# A nanobody against a bacterial sigma 54 modulation / S30EA ribosomal protein

The nanobody covers a stretch of β-sheet on the bacterial sigma 54 modulation protein / S30EA ribosomal protein, together with adjoining loops and one side of a helix. Leucine, valine and alanine side chains give this surface a nonpolar character, while charged and polar residues lie among and around them.

Target sequence: MQIQVNTDDNISGRETLVARVQEDVEQGLARFAQQVTRIEVHLSDENAAKPGDSDKRCLMEARPSGQKPVAVTHMAATLPEAWAGAIKKLRALLDTQLGKLNEKKGAESIRDNDLR

Starting nanobody sequence: QVQLQESGGGLVQPGGSLRLSCAASGFTVRDYAMGWFRQAPGKEREFVAASKSRFRVANYADSVKGRFTISTDNAKNTVYLQMNSLNSGDTAVYYCAANDGEVIYWGDPNRYAYWGQGTQVTVSS

Computed backbone of the complex, before any changes:
């Protein structure tokens, strides 16, 4: 699963920020790593005039294998909250969308067959 | 009342350029997913390009990437499609589409709630 992070010019500390976002996306979407080829993250800050404003933005796009790309958006007071919210939304969406696909294919119960 | 009105279509020679416009009313294009689709006679509506201007993101069909550019003028509440290096395969009715959902389905026409009436683009043989 490839994770690309794009930041607006208004966002400082890009190298450290990118690494944190990549780690959080990888952890939060780990169960989809075999089904999603690419995640694109877009972070922006459109006038952080006041602390606590919901003006930090994250758009997060998933490219599932064999399906059309889908994206979610989340706005929050801080960048970590913005990308955390986007991860939650995308995870829920992928659970529904790809869970239905796995269920339709008769998703393997190999672990259930392994042992008791 | 949401309305979308396309313009700028016409007849153009192969290799030529056109710029399509989509004037919107009843909503702010900056806050919506804005898309361009096209339909040739006897074919299904095909994704061309889409953007979410507030997040400065654009997406393109592989067949038009590098040749077409979607852009937005927020002051005019208008979305553009700049089409360069046109060929006969680009001949179609071009539609502007919009959706306000948090989930963006870039290339799925069934997920766009609002549509314009279309503008004809014809690339001469």
């Amino acid at each position: 699963m490839q994770i690309q992070v794009n930041t607006d010019d208004n966002i400082s500390g890009r190298e450290t920020l990118v690494a944190r976002v990549q780690e959080d996306v990888e952890q939060g979407l780990a169960r989809f790593a075999q089904q999603v080829t690419r995640i694109e993250v877009h972070l922006s800050d459109e006038n952080a005039a006041k602390p606590g404003d919901s003006d930090k933005r994250c758009l997060m796009e998933a490219r599932p294998s064999g399906q059309k790309p889908v994206a979610v958006t989340h706005m929050a007071a801080t960048l970590p909250e913005a990308w955390a919210g986007a991860i939650k939304k995308l995870r829920a969406l992928l659970d529904t969308q790809l869970g239905k696909l796995n269920e339709k294919k008769g998703a393997e119960s190999i672990r259930d067959n392994d042992l008791r | 009342q949401v309305q979308l009105q396309e313009s700028g279509g016409g007849l153009v020679q192969p290799g030529g350029s056109l710029r399509l416009s989509c004037a919107a009313s009843g909503f702010t294009v900056r806050d919506y997913a804005m898309g361009w689709f096209r339909q040739a006679p006897g074919k299904e509506r095909e994704f061309v390009a889409a953007s979410k201007s507030r997040f400065r993101v654009a997406n393109y069909a592989d067949s038009v990437k590098g040749r077409f550019t979607i852009s937005t003028d927020n002051a005019k509440n208008t979305v553009y499609l700049q089409m360069n290096s046109l060929n006969s395969g680009d001949t179609a009715v071009y539609y502007c589409a919009a959706n306000d959902g948090e989930v963006i389905y870039w290339g799925d026409p069934n997920r766009y709630a609002y549509w314009g009436q279309g503008t004809q683009v014809t690339v001469s043989s």

All structures and outcomes here are computed rather than measured, with each mutation's effect inferred from a predicted interface. Numbering is sequential along each chain and follows no antibody scheme. Each variant is made from, and compared with, the best design so far, called the parent.

At the start, the binder's CDR2 lays Lys52, Phe55 and Val57 against target Leu59. In CDR3, Ile104 forms a backbone hydrogen bond with target Ala71, Trp106 hydrogen-bonds to target Glu61, and Glu102 pairs with target Lys89. From CDR1, Arg30 forms a salt bridge with target Glu46.

## F55N and D108T

Against the target, the F55N/D108T form is predicted to perform worse than the parent. Binder Phe55 rests on target Arg57, Cys58, Leu59 and Thr73, whereas binder Asp108 only grazes target Lys68. The variant cannot be placed reliably. A small amide probably covers the sheet less well than a phenyl ring, although either mutation could contribute.

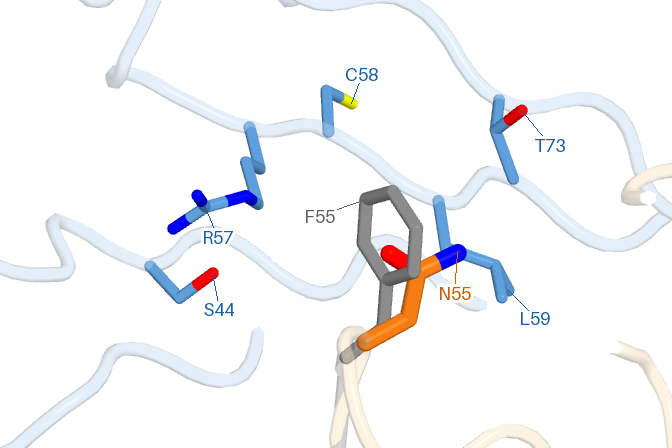
F55N overlaid on the parent's pose near target Arg57, Cys58, Leu59 and Thr73, with the old side chain gray, the new one orange and target residues blue. Throughout, dashed lines are the polar contacts of just the one model drawn; the discussion ignores those that don't recur across predictions.

## E102D and W106Y

E102D with W106Y is predicted to weaken binding. In the parent, Glu102 forms a salt bridge with target Lys89, and Trp106 lies against target Glu61, Pro69 and Ala71. Both replacements keep the chemical class but shorten the reach. No dependable binding geometry emerges, and this pair alone cannot show which change matters.

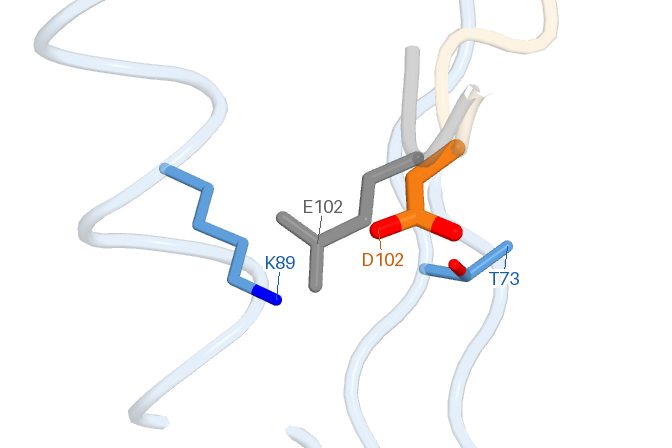
E102D superimposed on the parent's pose beside target Thr73 and Lys89.

## V103R and W106Y

The expected effect of V103R with W106Y on affinity is detrimental. Binder Val103 meets Leu93 of the target helix, a nonpolar setting that may suit a long, charged arginine poorly. The variant's placement is uncertain, however, and exchanging the indole beside target Glu61 could account for the loss by itself.

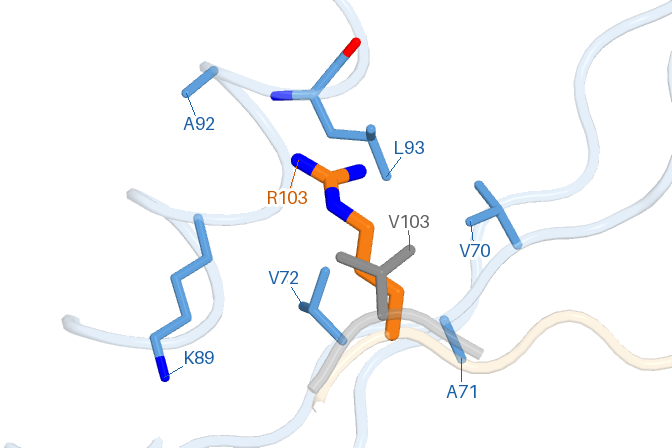
V103R overlaid on the parent's pose near target Val70, Val72, Lys89 and Leu93.

## F55T and D108F

The F55T/D108F form fares worse than the parent in the prediction and has no well-defined position on the target. Binder Asp108 again has only a marginal contact with target Lys68 to lose. Removing the Phe55 ring from the strand around target Leu59 is the likelier cause, though it is not isolated.

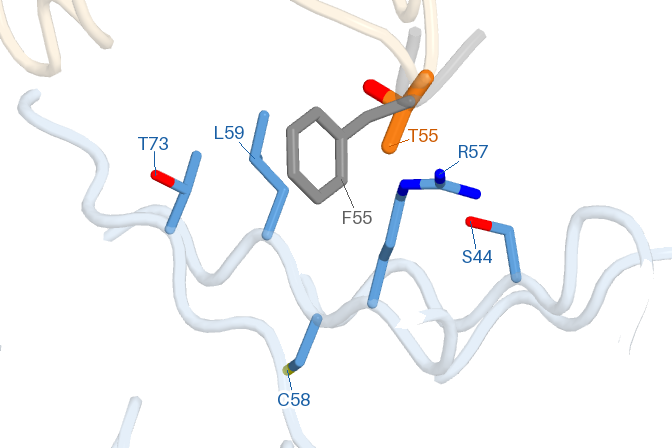
F55T laid onto the parent's pose beside target Ser44, Arg57, Cys58, Leu59 and Thr73.

## R54N and G107F

R54N with G107F is predicted to strengthen binding. Binder Arg54 pairs with target Glu46 but also lies against the like-charged target Arg57. Asparagine gives up both the attraction and the repulsion, and only brushes the target. Binder Phe107 trades glycine's backbone hydrogen bond to target Lys68 for packing against Lys68 and Pro69. Charge relief, added nonpolar contact or both may explain the gain. This variant becomes the parent.

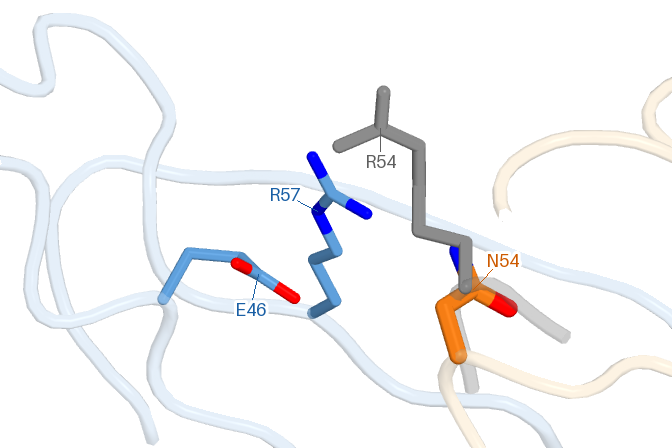
R54N beside target Glu46 and Arg57.

## N59V and W106H

The computed effect of N59V with W106H on affinity is strongly detrimental. In the new parent, binder Asn59 and Trp106 both hydrogen-bond to target Glu61, and the indole covers target Leu59, Pro69 and Ala71. Valine's side chain cannot donate a hydrogen bond, and histidine offers less surface than tryptophan. Either loss may explain why no reliable complex is found.

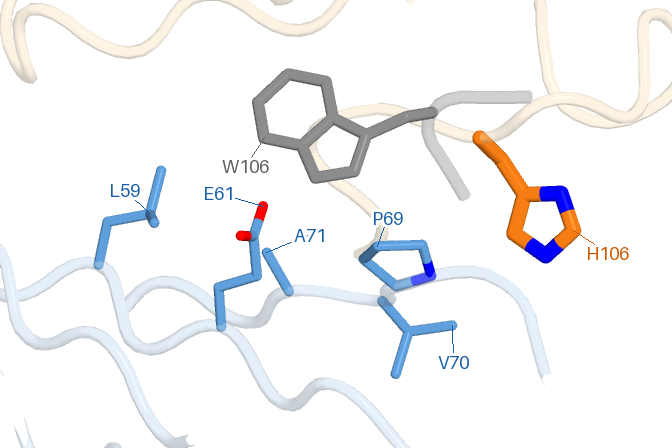
W106H superimposed on the parent's pose near target Leu59, Glu61, Pro69 and Ala71.

## K52F and I104A

Against the target, the K52F/I104A form is predicted to perform far worse than the parent. Binder Lys52 leans on target Leu59, while binder Ile104 meets target Ala71 through both packing and a backbone hydrogen bond. Alanine retains the backbone groups but removes bulk that may support their pairing. With the variant's placement unresolved, the two mutations cannot be separated here.

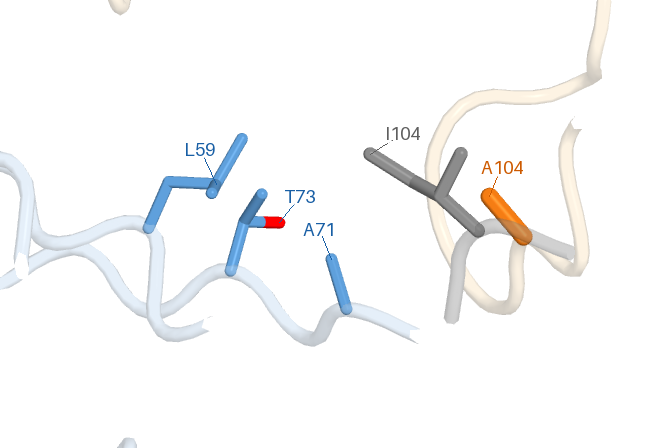
I104A overlaid on the parent's pose beside target Leu59, Ala71 and Thr73.

## D31N and Y105T

D31N with Y105T is expected to weaken binding greatly. In the parent, Asp31 forms a salt bridge with target Arg57, and Tyr105 spans target Val70 and Leu93, between strand and helix. The variant lacks both the charge and the ring and finds no convincing fit. Either omission could be costly.

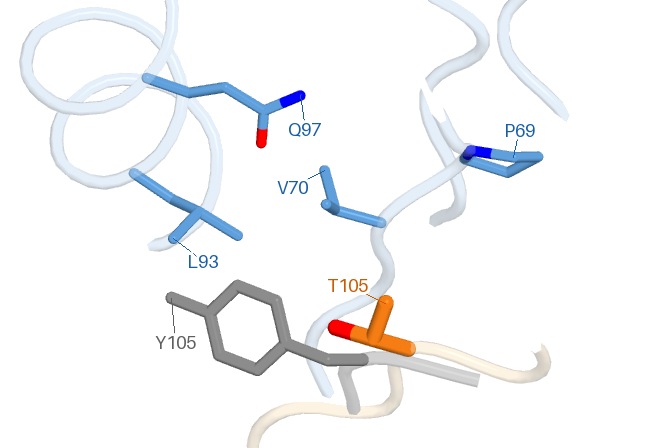
Y105T near target Pro69, Val70, Leu93 and Gln97.

## K52R and I104E

The predicted effect of K52R with I104E on affinity is severely detrimental. Arginine preserves the binder's positive charge beside target Leu59, whereas glutamate brings a carboxylate to the nonpolar contact with target Ala71. The cost of stripping water from that charge is a plausible cause, but there is no trustworthy geometry to confirm it.

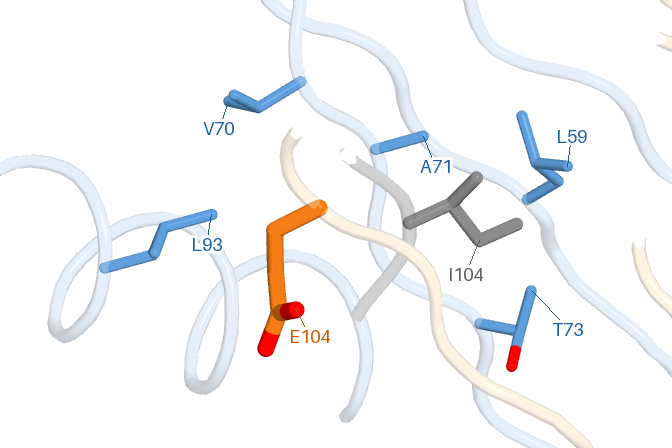
I104E laid onto the parent's pose near target Leu59, Val70, Ala71 and Thr73.

## R56Q and I104V

The R56Q/I104V form performs far worse than the parent in the prediction, with no settled binding mode. Binder Arg56, paired with target Asp8 at the start, has no persistent contact in this parent. Suspicion therefore falls on the methyl group lost from binder position 104, beside target Ala71, although an indirect role for the arginine remains possible.

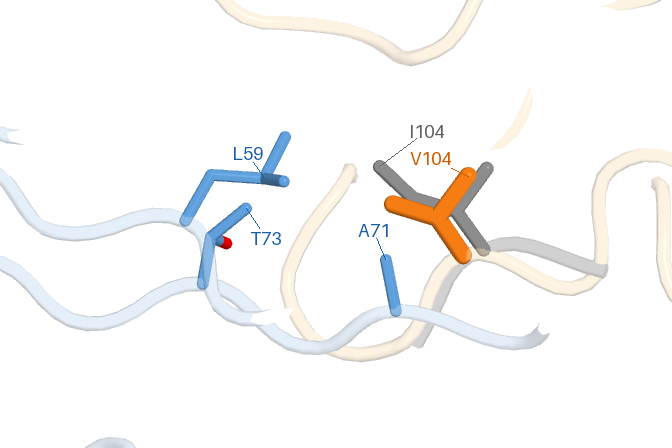
I104V beside target Leu59, Ala71 and Thr73.

## W106Y

W106Y alone is predicted to weaken binding sharply, and the complex becomes ill-defined. The binder's indole hydrogen-bonds to target Glu61 while covering target Leu59, Pro69 and Ala71. Tyrosine is also an aromatic donor, but its smaller ring and differently placed polar group apparently cannot do both jobs as well. This suggests that W106Y contributes to the losses in the earlier pairs containing it.

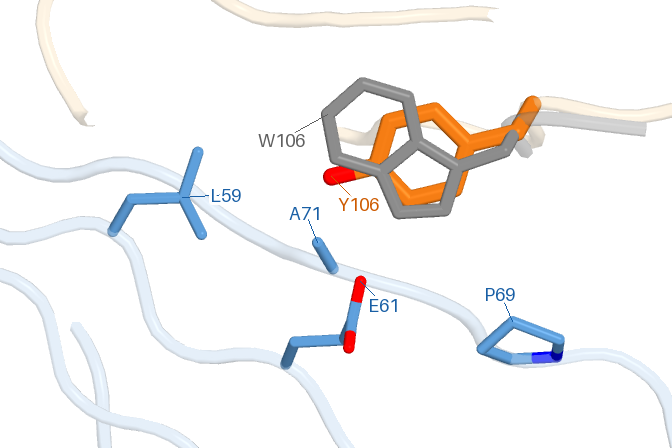
W106Y among target Leu59, Glu61, Pro69 and Ala71.

## E102D

The expected effect of E102D alone on affinity is beneficial. Binder Asp102 keeps the parent's backbone hydrogen bond with target Thr73 and its salt bridge with target Lys89, and now also packs against that lysine. The shorter acid seems to make a snugger ion pair, a benefit that W106Y may mask in the earlier combination. E102D is carried forward.

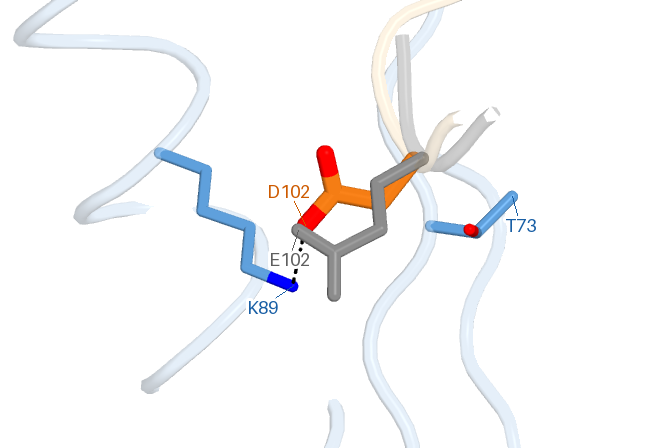
E102D beside target Thr73 and Lys89.

## N59S and I104F

Against the target, the N59S/I104F form is computed to perform far worse than the parent. Serine may be too short to keep binder Asn59's hydrogen bond to target Glu61, and a rigid phenyl ring may crowd the backbone pairing at target Ala71. Both explanations are tentative because the variant cannot be positioned with confidence.

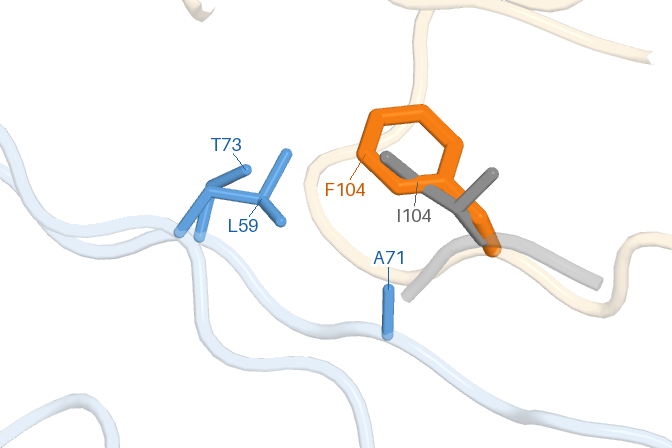
I104F near target Leu59, Ala71 and Thr73.

## Y32K and K52F

Y32K with K52F is predicted to strengthen binding greatly. Binder Phe52 keeps lysine's contact with target Leu59 and extends to target Thr73, placing an uncharged ring on the sheet. Binder position 32 makes no lasting contact before or after, so Phe52 is the more evident contributor, though it is not tested alone.

The surrounding interface also adjusts. Binder Asn54 now hydrogen-bonds to target Ser44 and rests on target Arg57, which binder Arg30 approaches despite their like charges. The binder's Asn59, Tyr105 and Trp106 let go of target Glu61, Leu93 and Pro69, respectively. Both mutations enter the parent, and the result points to I104A as the likelier liability in the earlier K52F pair.

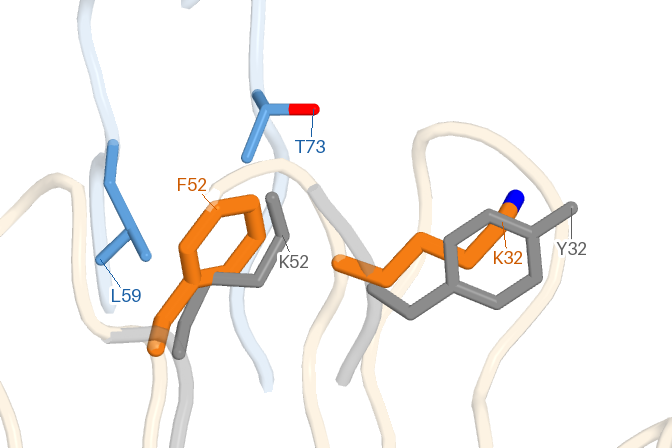
K52F and Y32K, shown with target Leu59 and Thr73.

## W106Y and F107I

The modelled effect of W106Y with F107I on affinity is strongly detrimental. Binder Tyr106 hydrogen-bonds to target Glu61 and Arg63 and touches Pro69, but abandons tryptophan's packing on target Leu59 and Ala71. Binder Ile107 keeps target Pro69 and loses Lys68. Elsewhere, binder Tyr105 regains target Leu93, while binder Phe52 loses target Thr73 and Asn54 its bond to target Ser44. The new polar contact apparently cannot make up for these losses.

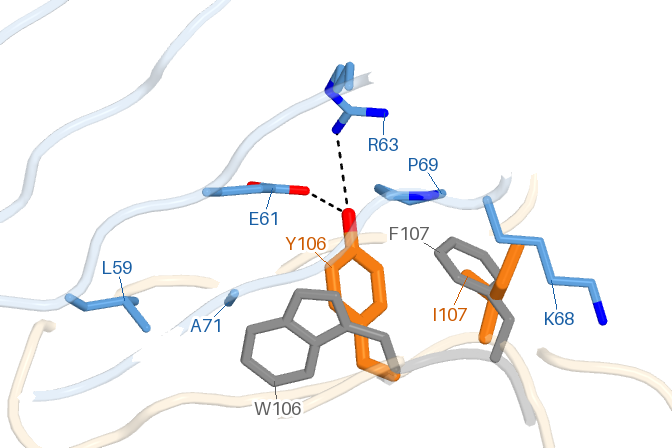
W106Y and F107I near target Leu59, Glu61, Arg63, Lys68, Pro69 and Ala71.

## N54P

Against the target, the N54P form is predicted to perform worse than the parent. Proline still lies against target Arg57 but cannot keep the hydrogen bond to target Ser44. Binder Arg30 gains a backbone hydrogen bond to target Arg57, and binder Phe55 reaches target Leu43. The missing Ser44 bond, or proline's constraint on the loop, probably outweighs these additions.

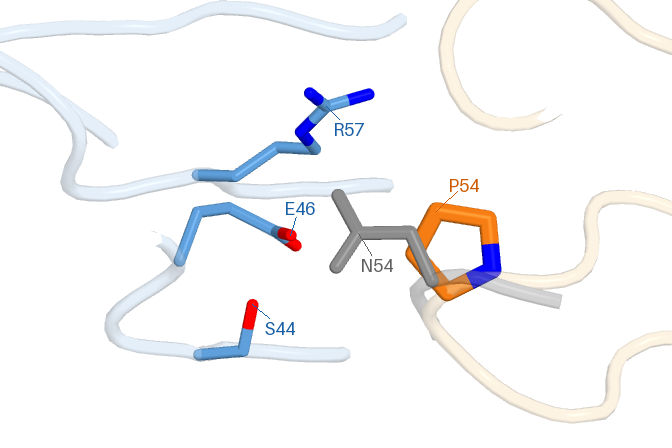
N54P beside target Ser44, Glu46 and Arg57.

## D102E and Y105E

D102E with Y105E is expected to weaken binding. Binder Glu102 retains the backbone bond to target Thr73 and the salt bridge to target Lys89 but loses the packing on that lysine. Binder Glu105, like the tyrosine it replaces, touches target Val70 and hydrogen-bonds to target Gln97. Reversing the favorable E102D could suffice to explain the decline, so the cost of Y105E remains open.

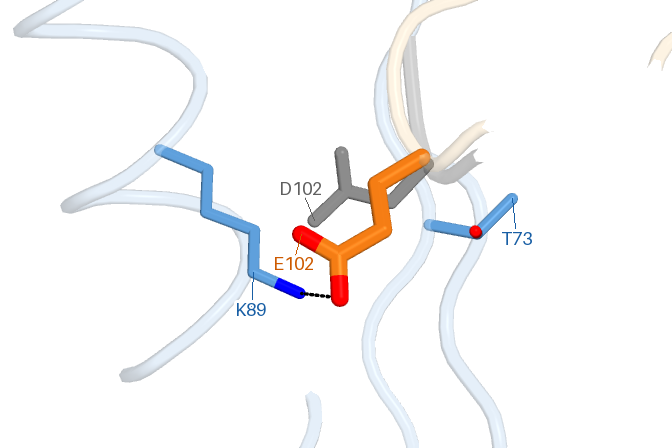
D102E beside target Thr73 and Lys89.

## N54W and F55T

The predicted effect of N54W with F55T on affinity is detrimental. Binder Trp54 takes over the patch that Phe55 covers in the parent, made up of target His42, Ser44, Arg57, Cys58 and Leu59, while binder Thr55 reaches only His42 and Leu59. The hydrogen bond to target Ser44 disappears, and binder Tyr105 exchanges its bond to target Gln97 for contact with Leu93. Covering the same residues from a neighboring position does not appear to reproduce the parent's fit.

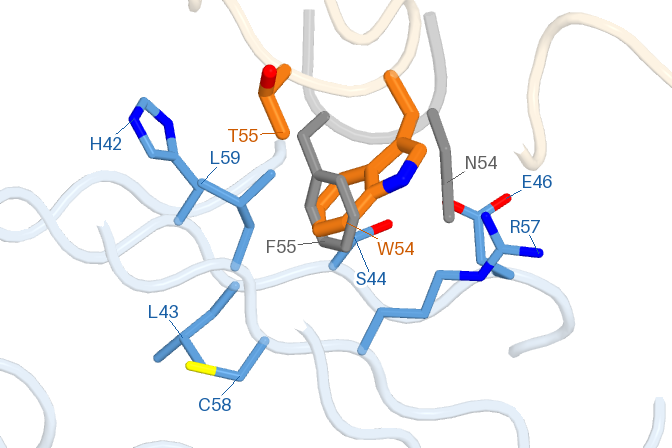
N54W and F55T near target His42, Ser44, Arg57, Cys58 and Leu59.

## The design with Y32K, K52F, R54N, E102D and G107F

The best design overall carries these five mutations. Its modelled interface is well defined, and it is predicted to bind far better than the starting nanobody.

Final sequence: QVQLQESGGGLVQPGGSLRLSCAASGFTVRDKAMGWFRQAPGKEREFVAASFSNFRVANYADSVKGRFTISTDNAKNTVYLQMNSLNSGDTAVYYCAANDGDVIYWFDPNRYAYWGQGTQVTVSS

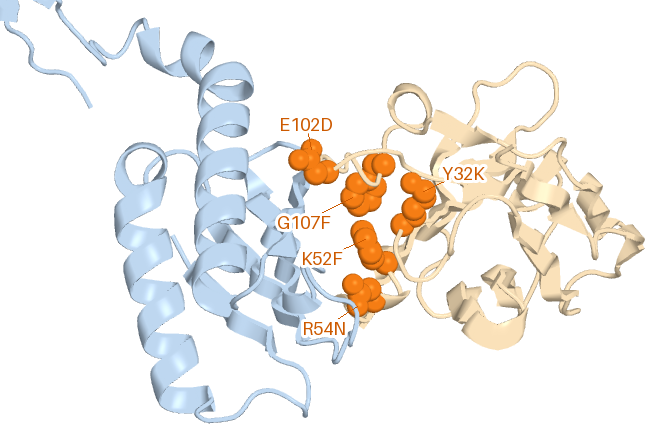
The whole final complex, with the target pale blue, the binder pale orange and the side chains that differ from the start as orange spheres.

## What this target wants from a binder

The predictions favor a CDR3 that pairs its backbone with the target strand at Ala71 and Thr73. Single mutations give the firmest side-chain evidence. At binder position 106, tryptophan outperforms tyrosine, combining nonpolar cover with a hydrogen bond to target Glu61. At 102, aspartate outperforms glutamate against target Lys89. At 54 in CDR2, asparagine, bonded to target Ser44, outperforms proline.

Paired mutations suggest, less firmly, phenylalanine at binder positions 52 and 55 around target Leu59, phenylalanine at 107 against target Lys68 and Pro69, and isoleucine at 104. The favored design also keeps Asp31 opposite target Arg57, Val103 on target Leu93 and Tyr105 on target Val70.

The predictions discourage smaller rings at binder position 106, small polar residues at 55, and shrinking, enlarging or charging Ile104, although changes at 55 and 104 are seen only alongside other mutations. Overall, they favor closely fitted nonpolar side chains across the sheet, with polar partners placed where they cost none of that packing.